The target is the UPF0102 protein DBZ36_16145 from Alginatibacterium sediminis.

Target sequence: MRAEQQAARYLQGQGLTLVERNFSCRCGEIDIVARDQSVWVFAEVKFRSQQTFGGVDHAISKAKQRKIINTAEFYLHNKGLNINNLQIRFDAVLIENQEPRLRWLKNAFGG

Starting nanobody, numbered sequentially rather than by an antibody scheme: DVQLQASGGGSVQAGGSLRLSCVASQNDIGDYMTGWYRQVPGSQRERVALIYGSRASYAGSVEGRFTISRDNAKNSIYLQMNNLKPEDSAVYYCRAFDADDYWGQGTQVTVSS

The predicted pose of the binder on its target:
């Protein structure tokens, strides 16, 4: 089972509405676009063979975080939304070989 | 990479107007999302306006008073600021971005009552 599919099913099971998967543009890529009620959620899925320590920066580089943030801004603008009026959140879903196999980090970066 | 040079700031009385300019070099700015941001010391930099293609969007606090535009022939973006208020006083930065961010050096706008 692909890690992104596992993450998408997990988030949906947690009550998020999936909007889109694998969005791509010249700014970068977003694995999952979702809604958590009124909040626009942009989630990065990361597969690790070992458990992640020290927070999100060890799993997702600062450069990648910036690309995801820029891509989300493009995505929302391109949908005709005014980003200044939106609630936006960047999450991470870490899938690891050890228990717990899936860790959902809400507000993992961008704040 | 793109390099951005911002200009057009200054001092003006409330109700006045200013036009900010941002000239890009190295690459065509039409390939990027572009916008204007502002920052007051001690606060986070806030988004004022964005433009890509023919679509622009604005912060609610400036809507109807500010207009962002882009001139691809001059490789420039502009911010026309009308009916300026003291709360518009800030350093204004232009931004161009794709996967990476590029920022101008900033230009000070000071609005006195």
């Amino acid at each position: 089972m692909r890690a992104e599919q596992q993450a998408a099913r997990y988030l949906q099971g947690q009550g998020l509405t999936l909007v889109e998967r694998n969005f791509s543009c010249r700014c970068g890529e977003i694995d999952i676009v979702a809604r958590d009620q009124s909040v626009w959620v942009f989630a990065e899925v990361k597969f690790r063979s070992q458990q992640t320590f020290g927070g999100v920066d060890h799993a997702i580089s600062k450069a990648k975080q910036r690309k995801i943030i820029n891509t989300a801004e493009f995505y929302l603008h391109n949908k005709g939304l005014n980003i200044n009026n939106l609630q936006i959140r960047f999450d991470a879903v870490l899938i690891e070989n050890q228990e717990p196999r899936l860790r959902w980090l809400k507000n993992a970066f961008g704040g | 990479d793109v390099q951005l040079q911002a200009s057009g700031g200054g001092s003006v009385q409330a109700g006045g107007s200013l036009r900010l300019s941002c000239v890009a070099s190295q690459n065509d700015i039409g390939d990027y999302m572009t916008g204007w941001y502002r920052q007051v010391p001690g606060s986070q930099r806030e988004r004022v306006a964005l433009i890509y293609g023919s679509r622009a969007s604005y912060a609610g606090s400036v809507e109807g008073r500010f207009t962002i535009s882009r001139d691809n022939a001059k490789n420039s973006i502009y911010l026309q600021m009308n009916n300026l208020k003291p709360e518009d006083s800030a350093v204004y930065y232009c931004r161009a971005f794709d996967a990476d961010d590029y920022w101008g050096q900033g230009t000070q706008v000071t609005v006195s009552s």

All structures and outcomes described here come from computational prediction, and none has been measured in an assay.

## Mutant 1: positions 52, 53 and 99

The binder changes from Y to F at position 52 and G to N at position 53, both in CDR2, and from A to E at position 99 in CDR3. Predicted binding is weaker. F52 still meets target F74, and position 53 stays out of contact. E99, like the alanine, lies against target C27 and K67, but loses the backbone hydrogen bond to target N70. That loss may contribute, though no swap is isolated.

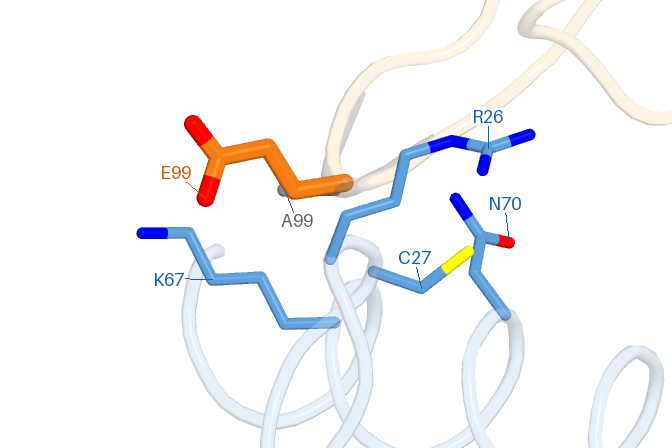
A to E at position 99 near target R26, C27, K67 and N70, with the old side chain gray, the new one orange and target residues blue. The close-ups each come from a single predicted structure, whose polar contacts are dashed; the text follows the consensus of the predictions, so the two can differ.

## Mutant 2: position 58

Swapping Y to F at position 58 in CDR2 is predicted to be neutral. The residue bonds to target N82 through its backbone, so the bond survives removal of the hydroxyl. Framework residue R47 gains a hydrogen bond to target N84, but the starting design remains the incumbent.

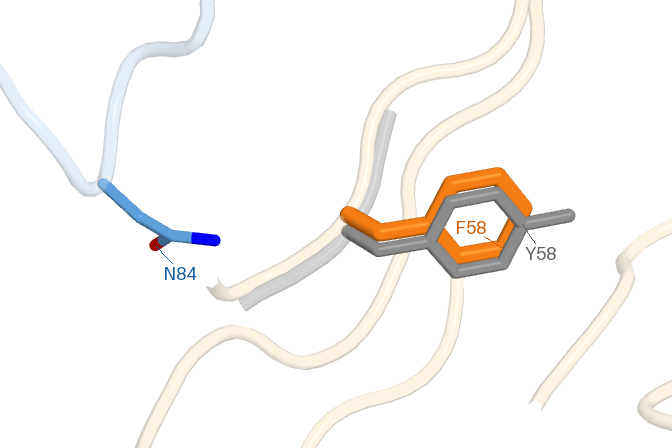
Y to F at position 58, with target N84.

## Mutant 3: position 97

A swap of F to K at position 97 in CDR3 is expected to reduce affinity sharply. The phenylalanine rests against N70 and E73 on a target helix, whereas the lysine mutant cannot be placed reliably on the target. Although lysine could in principle pair with E73, the site seems to value a broad ring more than an added charge.

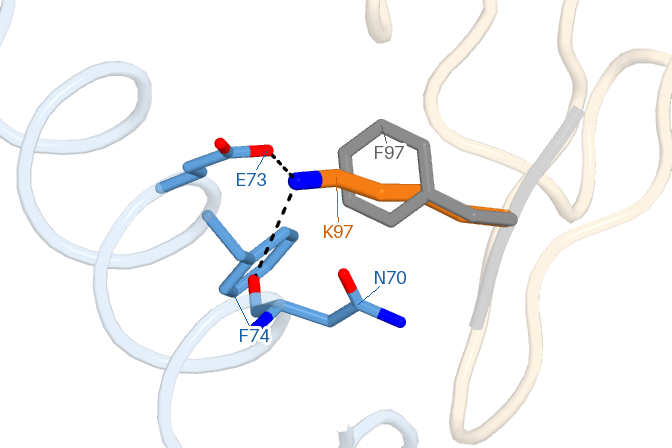
F to K at position 97, with target N70, E73 and F74.

## Mutant 4: positions 53, 56 and 57

CDR2 takes G to R at position 53, A to P at position 56 and S to T at position 57. Together these are predicted to boost binding, and the mutant becomes the incumbent. R53 and P56 make no lasting contact, and T57 meets target N82 as the serine did. Elsewhere, binder Y52 reaches target H77, binder R55 bonds to the backbone of target L81, and binder F97 touches target F74, while binder D101 loses its hydrogen bond to target N70. Proline and a branched threonine may steady the loop, but the credit belongs to the set.

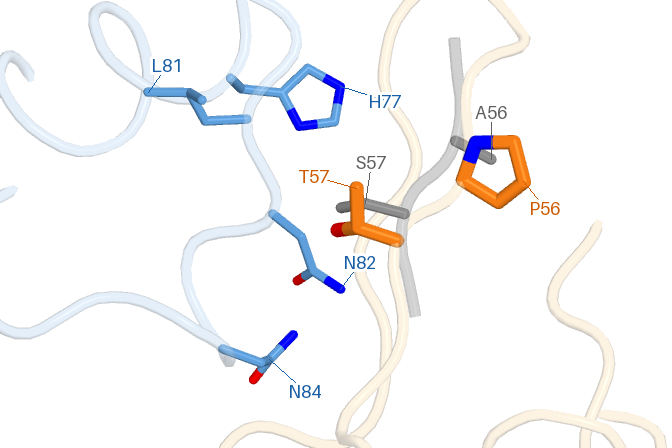
S to T at position 57 and A to P at position 56, with target H77, L81, N82 and N84.

## Mutant 5: position 31

With D to F at position 31 in CDR1, predicted binding is essentially unchanged. The aspartate lies against target R26 and bonds to it through the backbone, while the phenylalanine only grazes it. Binder A99 and D101 regain hydrogen bonds to target N70, perhaps offsetting the loss. The swap is not kept.

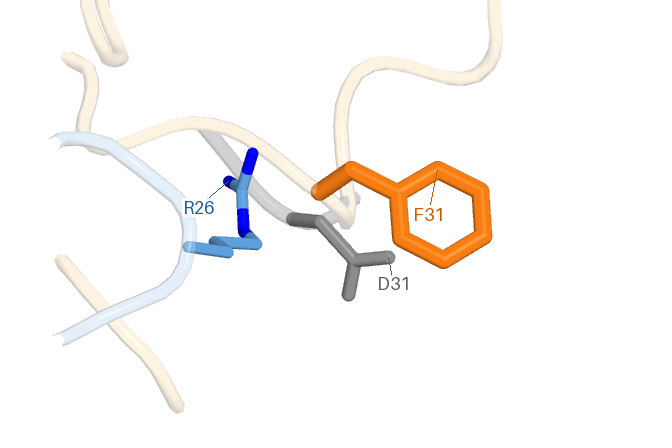
D to F at position 31, with target R26.

## Mutant 6: position 101

Changing D to N at position 101 in CDR3 is computed to be favorable, and the swap joins the incumbent. The aspartate's salt bridge with target R66 gives way to a hydrogen bond from the asparagine to target N70. Binder A99 recovers its backbone bond to N70, and binder T57 reaches target H77, although binder Y52 leaves H77 and binder F97 leaves target F74. An amide can both donate and accept hydrogen bonds, which may suit N70 better than a carboxylate does.

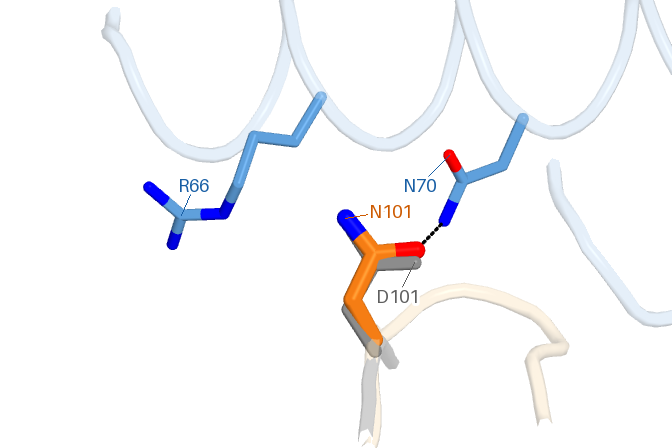
D to N at position 101, with target R66 and N70.

## Mutant 7: positions 55 and 98

Here the swaps are R to P at position 55 in CDR2 and D to N at position 98 in CDR3. Predicted binding is far weaker. R55 bonds to target H77 and L81 and lies against G80, where the helix runs into a loop. Proline, with neither a long polar side chain nor a backbone NH, merely brushes H77. N98 keeps the backbone bond to target N70 but trades contact with target R26, including a salt bridge, for contact with C27. Either swap could contribute, and neither is kept.

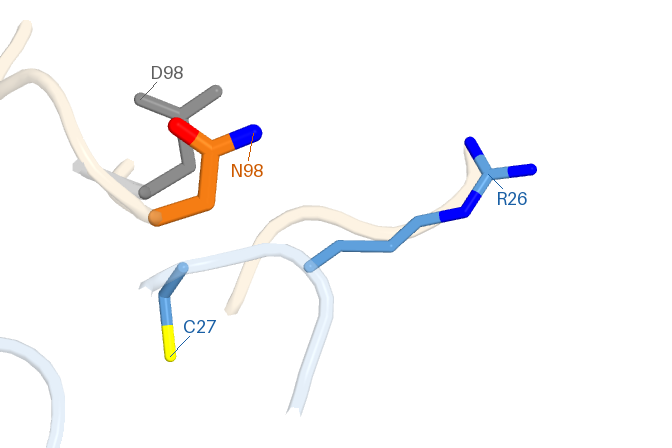
D to N at position 98, with target R26 and C27.

## Mutant 8: positions 54 and 98

The pairing of S to T at position 54 in CDR2 with D to Q at position 98 is expected to enhance affinity, and both enter the incumbent. Position 54 stays clear of the target. Q98 gives up the salt bridge but rests against both target R26 and C27, retaining the backbone bond to N70. Its greater reach may help, though T54 could act indirectly. The salt bridge appears dispensable, which makes proline the likelier cause of the decline in mutant 7.

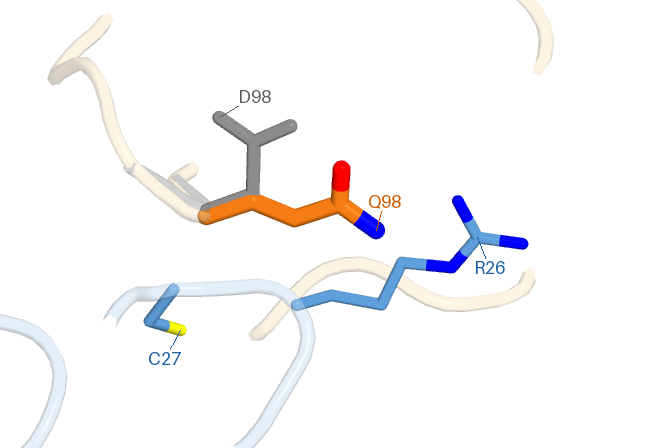
D to Q at position 98, with target R26 and C27.

## Mutant 9: positions 50, 55 and 58

CDR2 receives L to F at position 50, R to H at position 55 and Y to L at position 58, a combination predicted to diminish binding. F50 makes fuller contact with target I83. H55 keeps its own backbone bond to target H77 but loses the arginine's bonds to the backbone of H77, G80 and L81, probably because it is too short. L58 still bonds to target N82 but no longer to N84. The added packing does not appear to repay these losses.

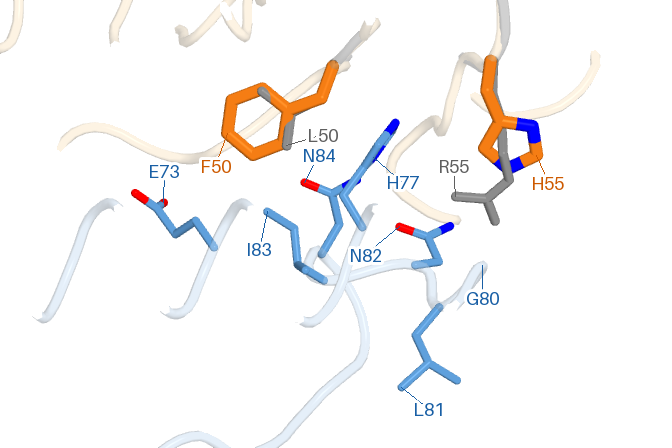
R to H at position 55 and L to F at position 50, with target E73, H77 and G80 through N84.

## Mutant 10: position 59

Replacing A with T at position 59 in CDR2 leaves predicted binding about the same. Threonine settles against target N84, which alanine only skims, but this extra contact seems to be worth little. The incumbent stands.

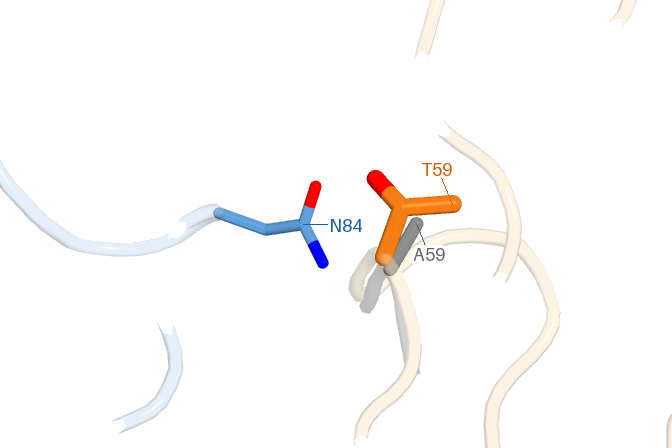
A to T at position 59, with target N84.

## Mutant 11: positions 52 and 55

Combining Y to K at position 52 with R to P at position 55 is predicted to be strongly deleterious. No dependable binding arrangement emerges, so the new contacts are unknown. The swaps remove both the ring that meets target F74 and the arginine that bonds to the target backbone at H77, G80 and L81, and either loss could matter.

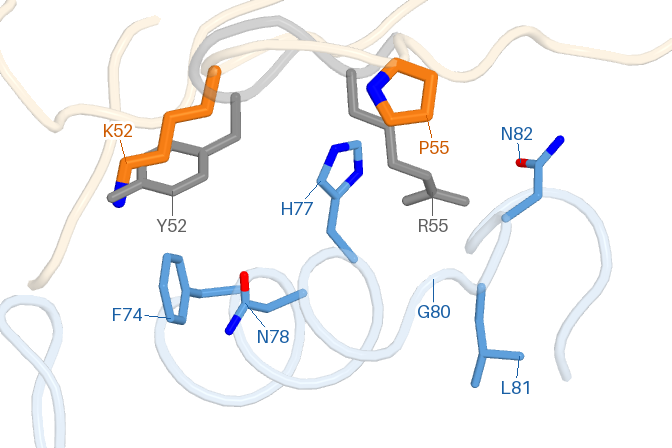
R to P at position 55 and Y to K at position 52, laid onto the incumbent's pose, with target F74, H77, N78, G80, L81 and N82.

## Mutant 12: positions 58, 59 and 99

This mutant carries Y to K at position 58, A to L at position 59 and A to T at position 99. Expected affinity falls steeply. K58 loses the tyrosine's backbone bonds to target N82 and N84, while L59 comes against N82. Binder R55 also loses its bonds to the backbone of target H77 and G80. T99 keeps the alanine's contacts and adds a backbone bond to target R66, so a displaced CDR2 is the more plausible cause.

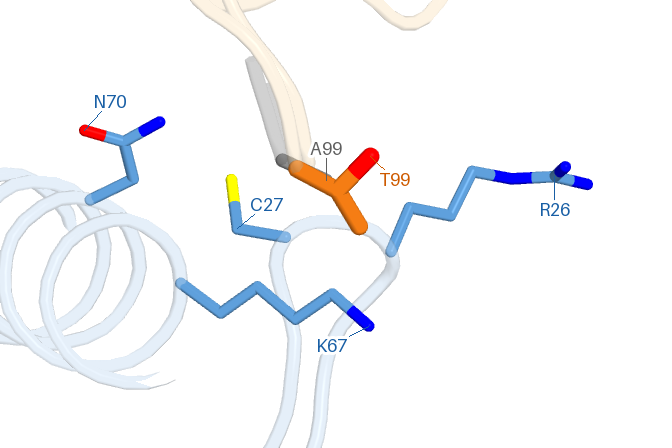
A to T at position 99, with target R26, C27, K67 and N70.

## Mutant 13: positions 57, 58 and 100

The swaps T to I at position 57, Y to S at position 58 and D to L at position 100 are computed to be highly unfavorable, and the complex cannot be modelled with confidence. In the incumbent, T57 and Y58 engage target H77, N82 and N84, whereas D100 in CDR3 hardly reaches target N70. This points tentatively to the CDR2 swaps.

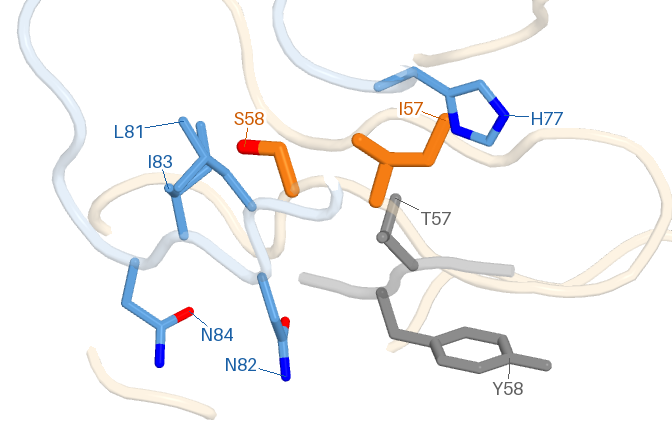
T to I at position 57 and Y to S at position 58, with target H77 and L81 through N84.

## Mutant 14: positions 55, 97 and 99

With R to L at position 55, F to M at position 97 and A to L at position 99, predicted binding is much weaker. L55 stays beside target H77, but its nonpolar side chain cannot bond to the target backbone. M97 exchanges contact with target E73 for C27, L99 exchanges target K67 for R26, and binder Q98 loses its backbone bond to target N70. Both loops are disturbed, so no single swap can be blamed.

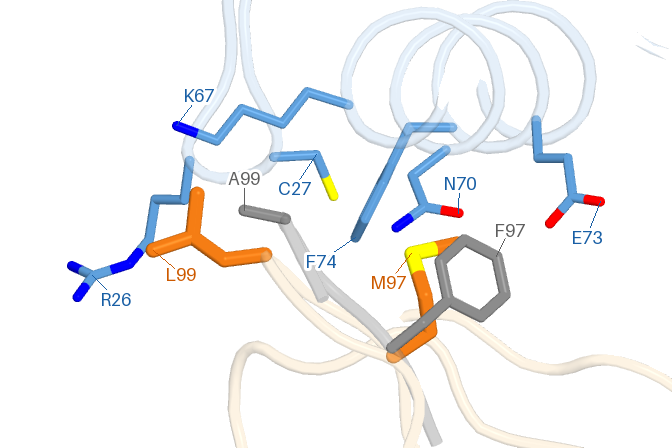
A to L at position 99 and F to M at position 97, with target R26, C27, K67, N70, E73 and F74.

## Mutant 15: positions 52 and 97

Introducing Y to M at position 52 and F to W at position 97 is predicted to diminish binding. M52 still touches target F74, and W97 keeps the contacts with target N70 and E73 while adding a hydrogen bond to E73. However, binder R55 loses its bond to target G80 as it engages H77 more closely, and binder Y58 loses its bond to target N84. A lost ring at 52 or a bulkier one at 97 may shift CDR2.

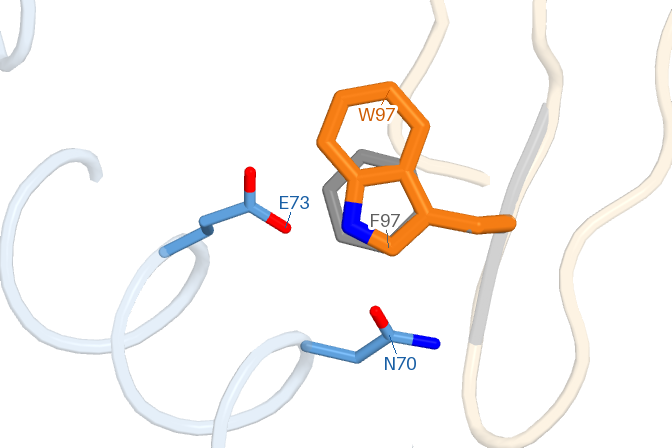
F to W at position 97, with target N70 and E73.

## Mutant 16: positions 50 and 97

The swaps L to M at position 50 and F to Y at position 97 are together predicted to be neutral, and are not kept. M50 fits more closely against target H77 and I83, while binder T57 loses contact with H77. Y97 stays against target N70 and forms a hydrogen bond to E73. A ring of similar size seems to be tolerated, with no evident gain from its hydroxyl.

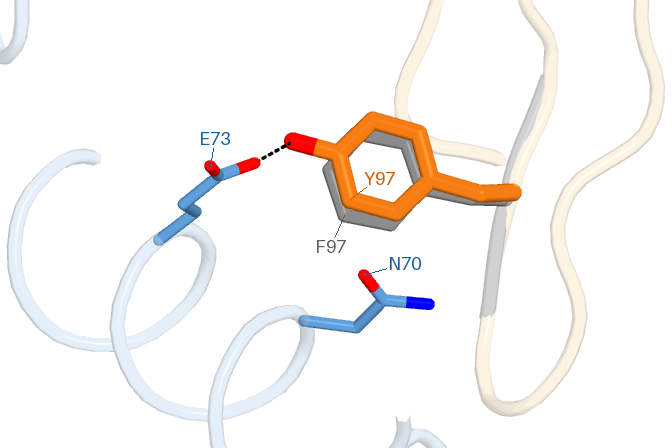
F to Y at position 97, with target N70 and E73.

## Mutant 17: positions 52, 57 and 101

Changing Y to I at position 52, T to I at position 57 and N to A at position 101 is expected to reduce affinity greatly. The binder's placement becomes uncertain. The swaps remove the ring beside target F74, a small polar residue beside target H77 and N82, and the amide that bonds to target N70, and their effects cannot be separated.

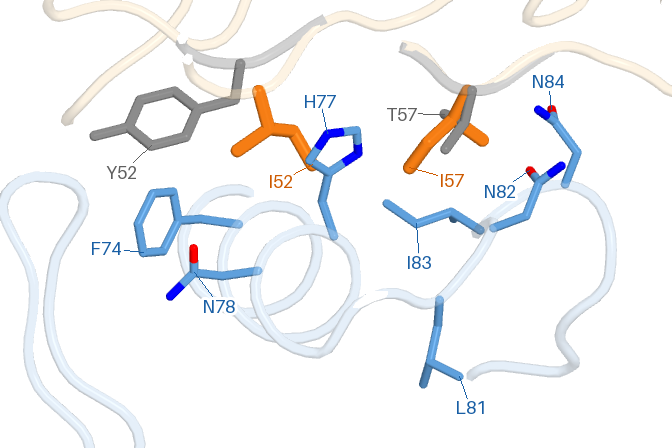
Y to I at position 52 and T to I at position 57, laid onto the incumbent's pose, with target F74, H77, N78 and L81 through N84.

## Mutant 18: positions 95 and 97

In CDR3, R to Y at position 95 and F to L at position 97 make predicted binding far weaker, leaving no trustworthy model of the complex. R95 supplies a hydrogen bond to target N70 and a salt bridge with target E73, the same residues that the F97 ring covers. Losing both the charge and the ring probably undermines the hold on this helix.

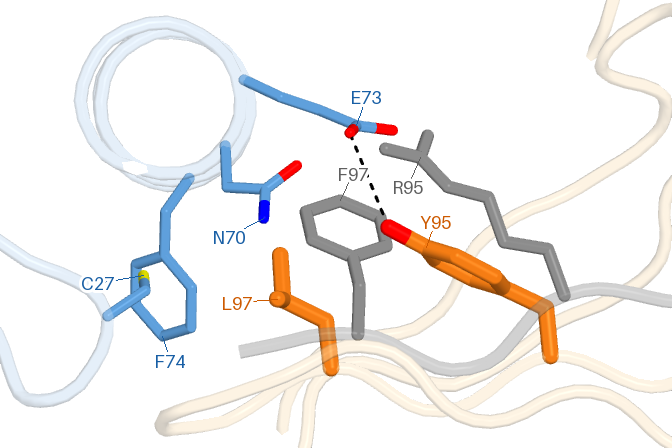
F to L at position 97 and R to Y at position 95, with target C27, N70, E73 and F74.

## What the predictions favor

The best design is mutant 8, which carries R53, T54, P56, T57, Q98 and N101. Its predicted binding is far stronger than that of the starting nanobody, and its interface is modelled with confidence.

Final sequence: DVQLQASGGGSVQAGGSLRLSCVASQNDIGDYMTGWYRQVPGSQRERVALIYRTRPTYAGSVEGRFTISRDNAKNSIYLQMNNLKPEDSAVYYCRAFQADNYWGQGTQVTVSS

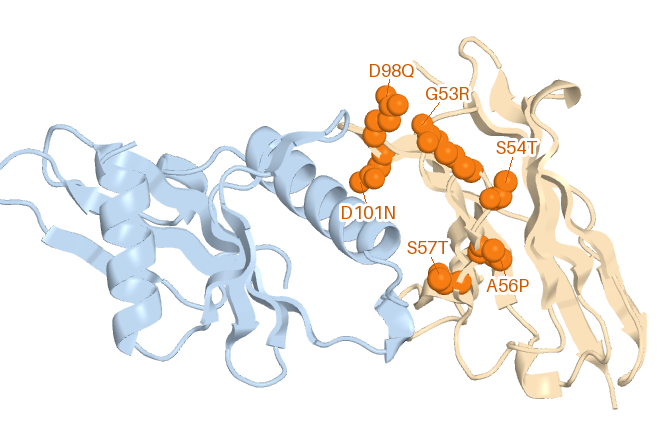
The whole final complex, with the target pale blue, the binder pale orange and side chains that differ from the start as orange spheres.

The predictions favor a binder that follows the target helix from K67 to H77 and holds the loop beyond it. Target E73 pairs with positive charges at binder R47 and R95. Target N70 takes hydrogen bonds from binder R95, N101 and the backbone of Q98 and A99, and at positions 98 and 101 the best design has these amides in place of acids. Position 97 suits a phenylalanine or tyrosine ring, and position 99 does best in these mutants as a small alanine against target C27 and K67.

Further along, binder M33 and Y52 provide hydrophobic cover for target F74. Position 55 appears to need arginine's reach and hydrogen bond donors for the target backbone at H77, G80 and L81. Threonine fits at 57, and an aromatic residue at 58 may position the binder backbone against target N82 and N84.

The clearest swap to avoid is lysine at 97. On the weaker evidence of combined swaps, the predictions also disfavor replacing R55, R95 or Y52, placing isoleucine at 57, and removing the ring at 58. Larger side chains at 31, 50 and 59 bring no predicted gain in the mutants examined.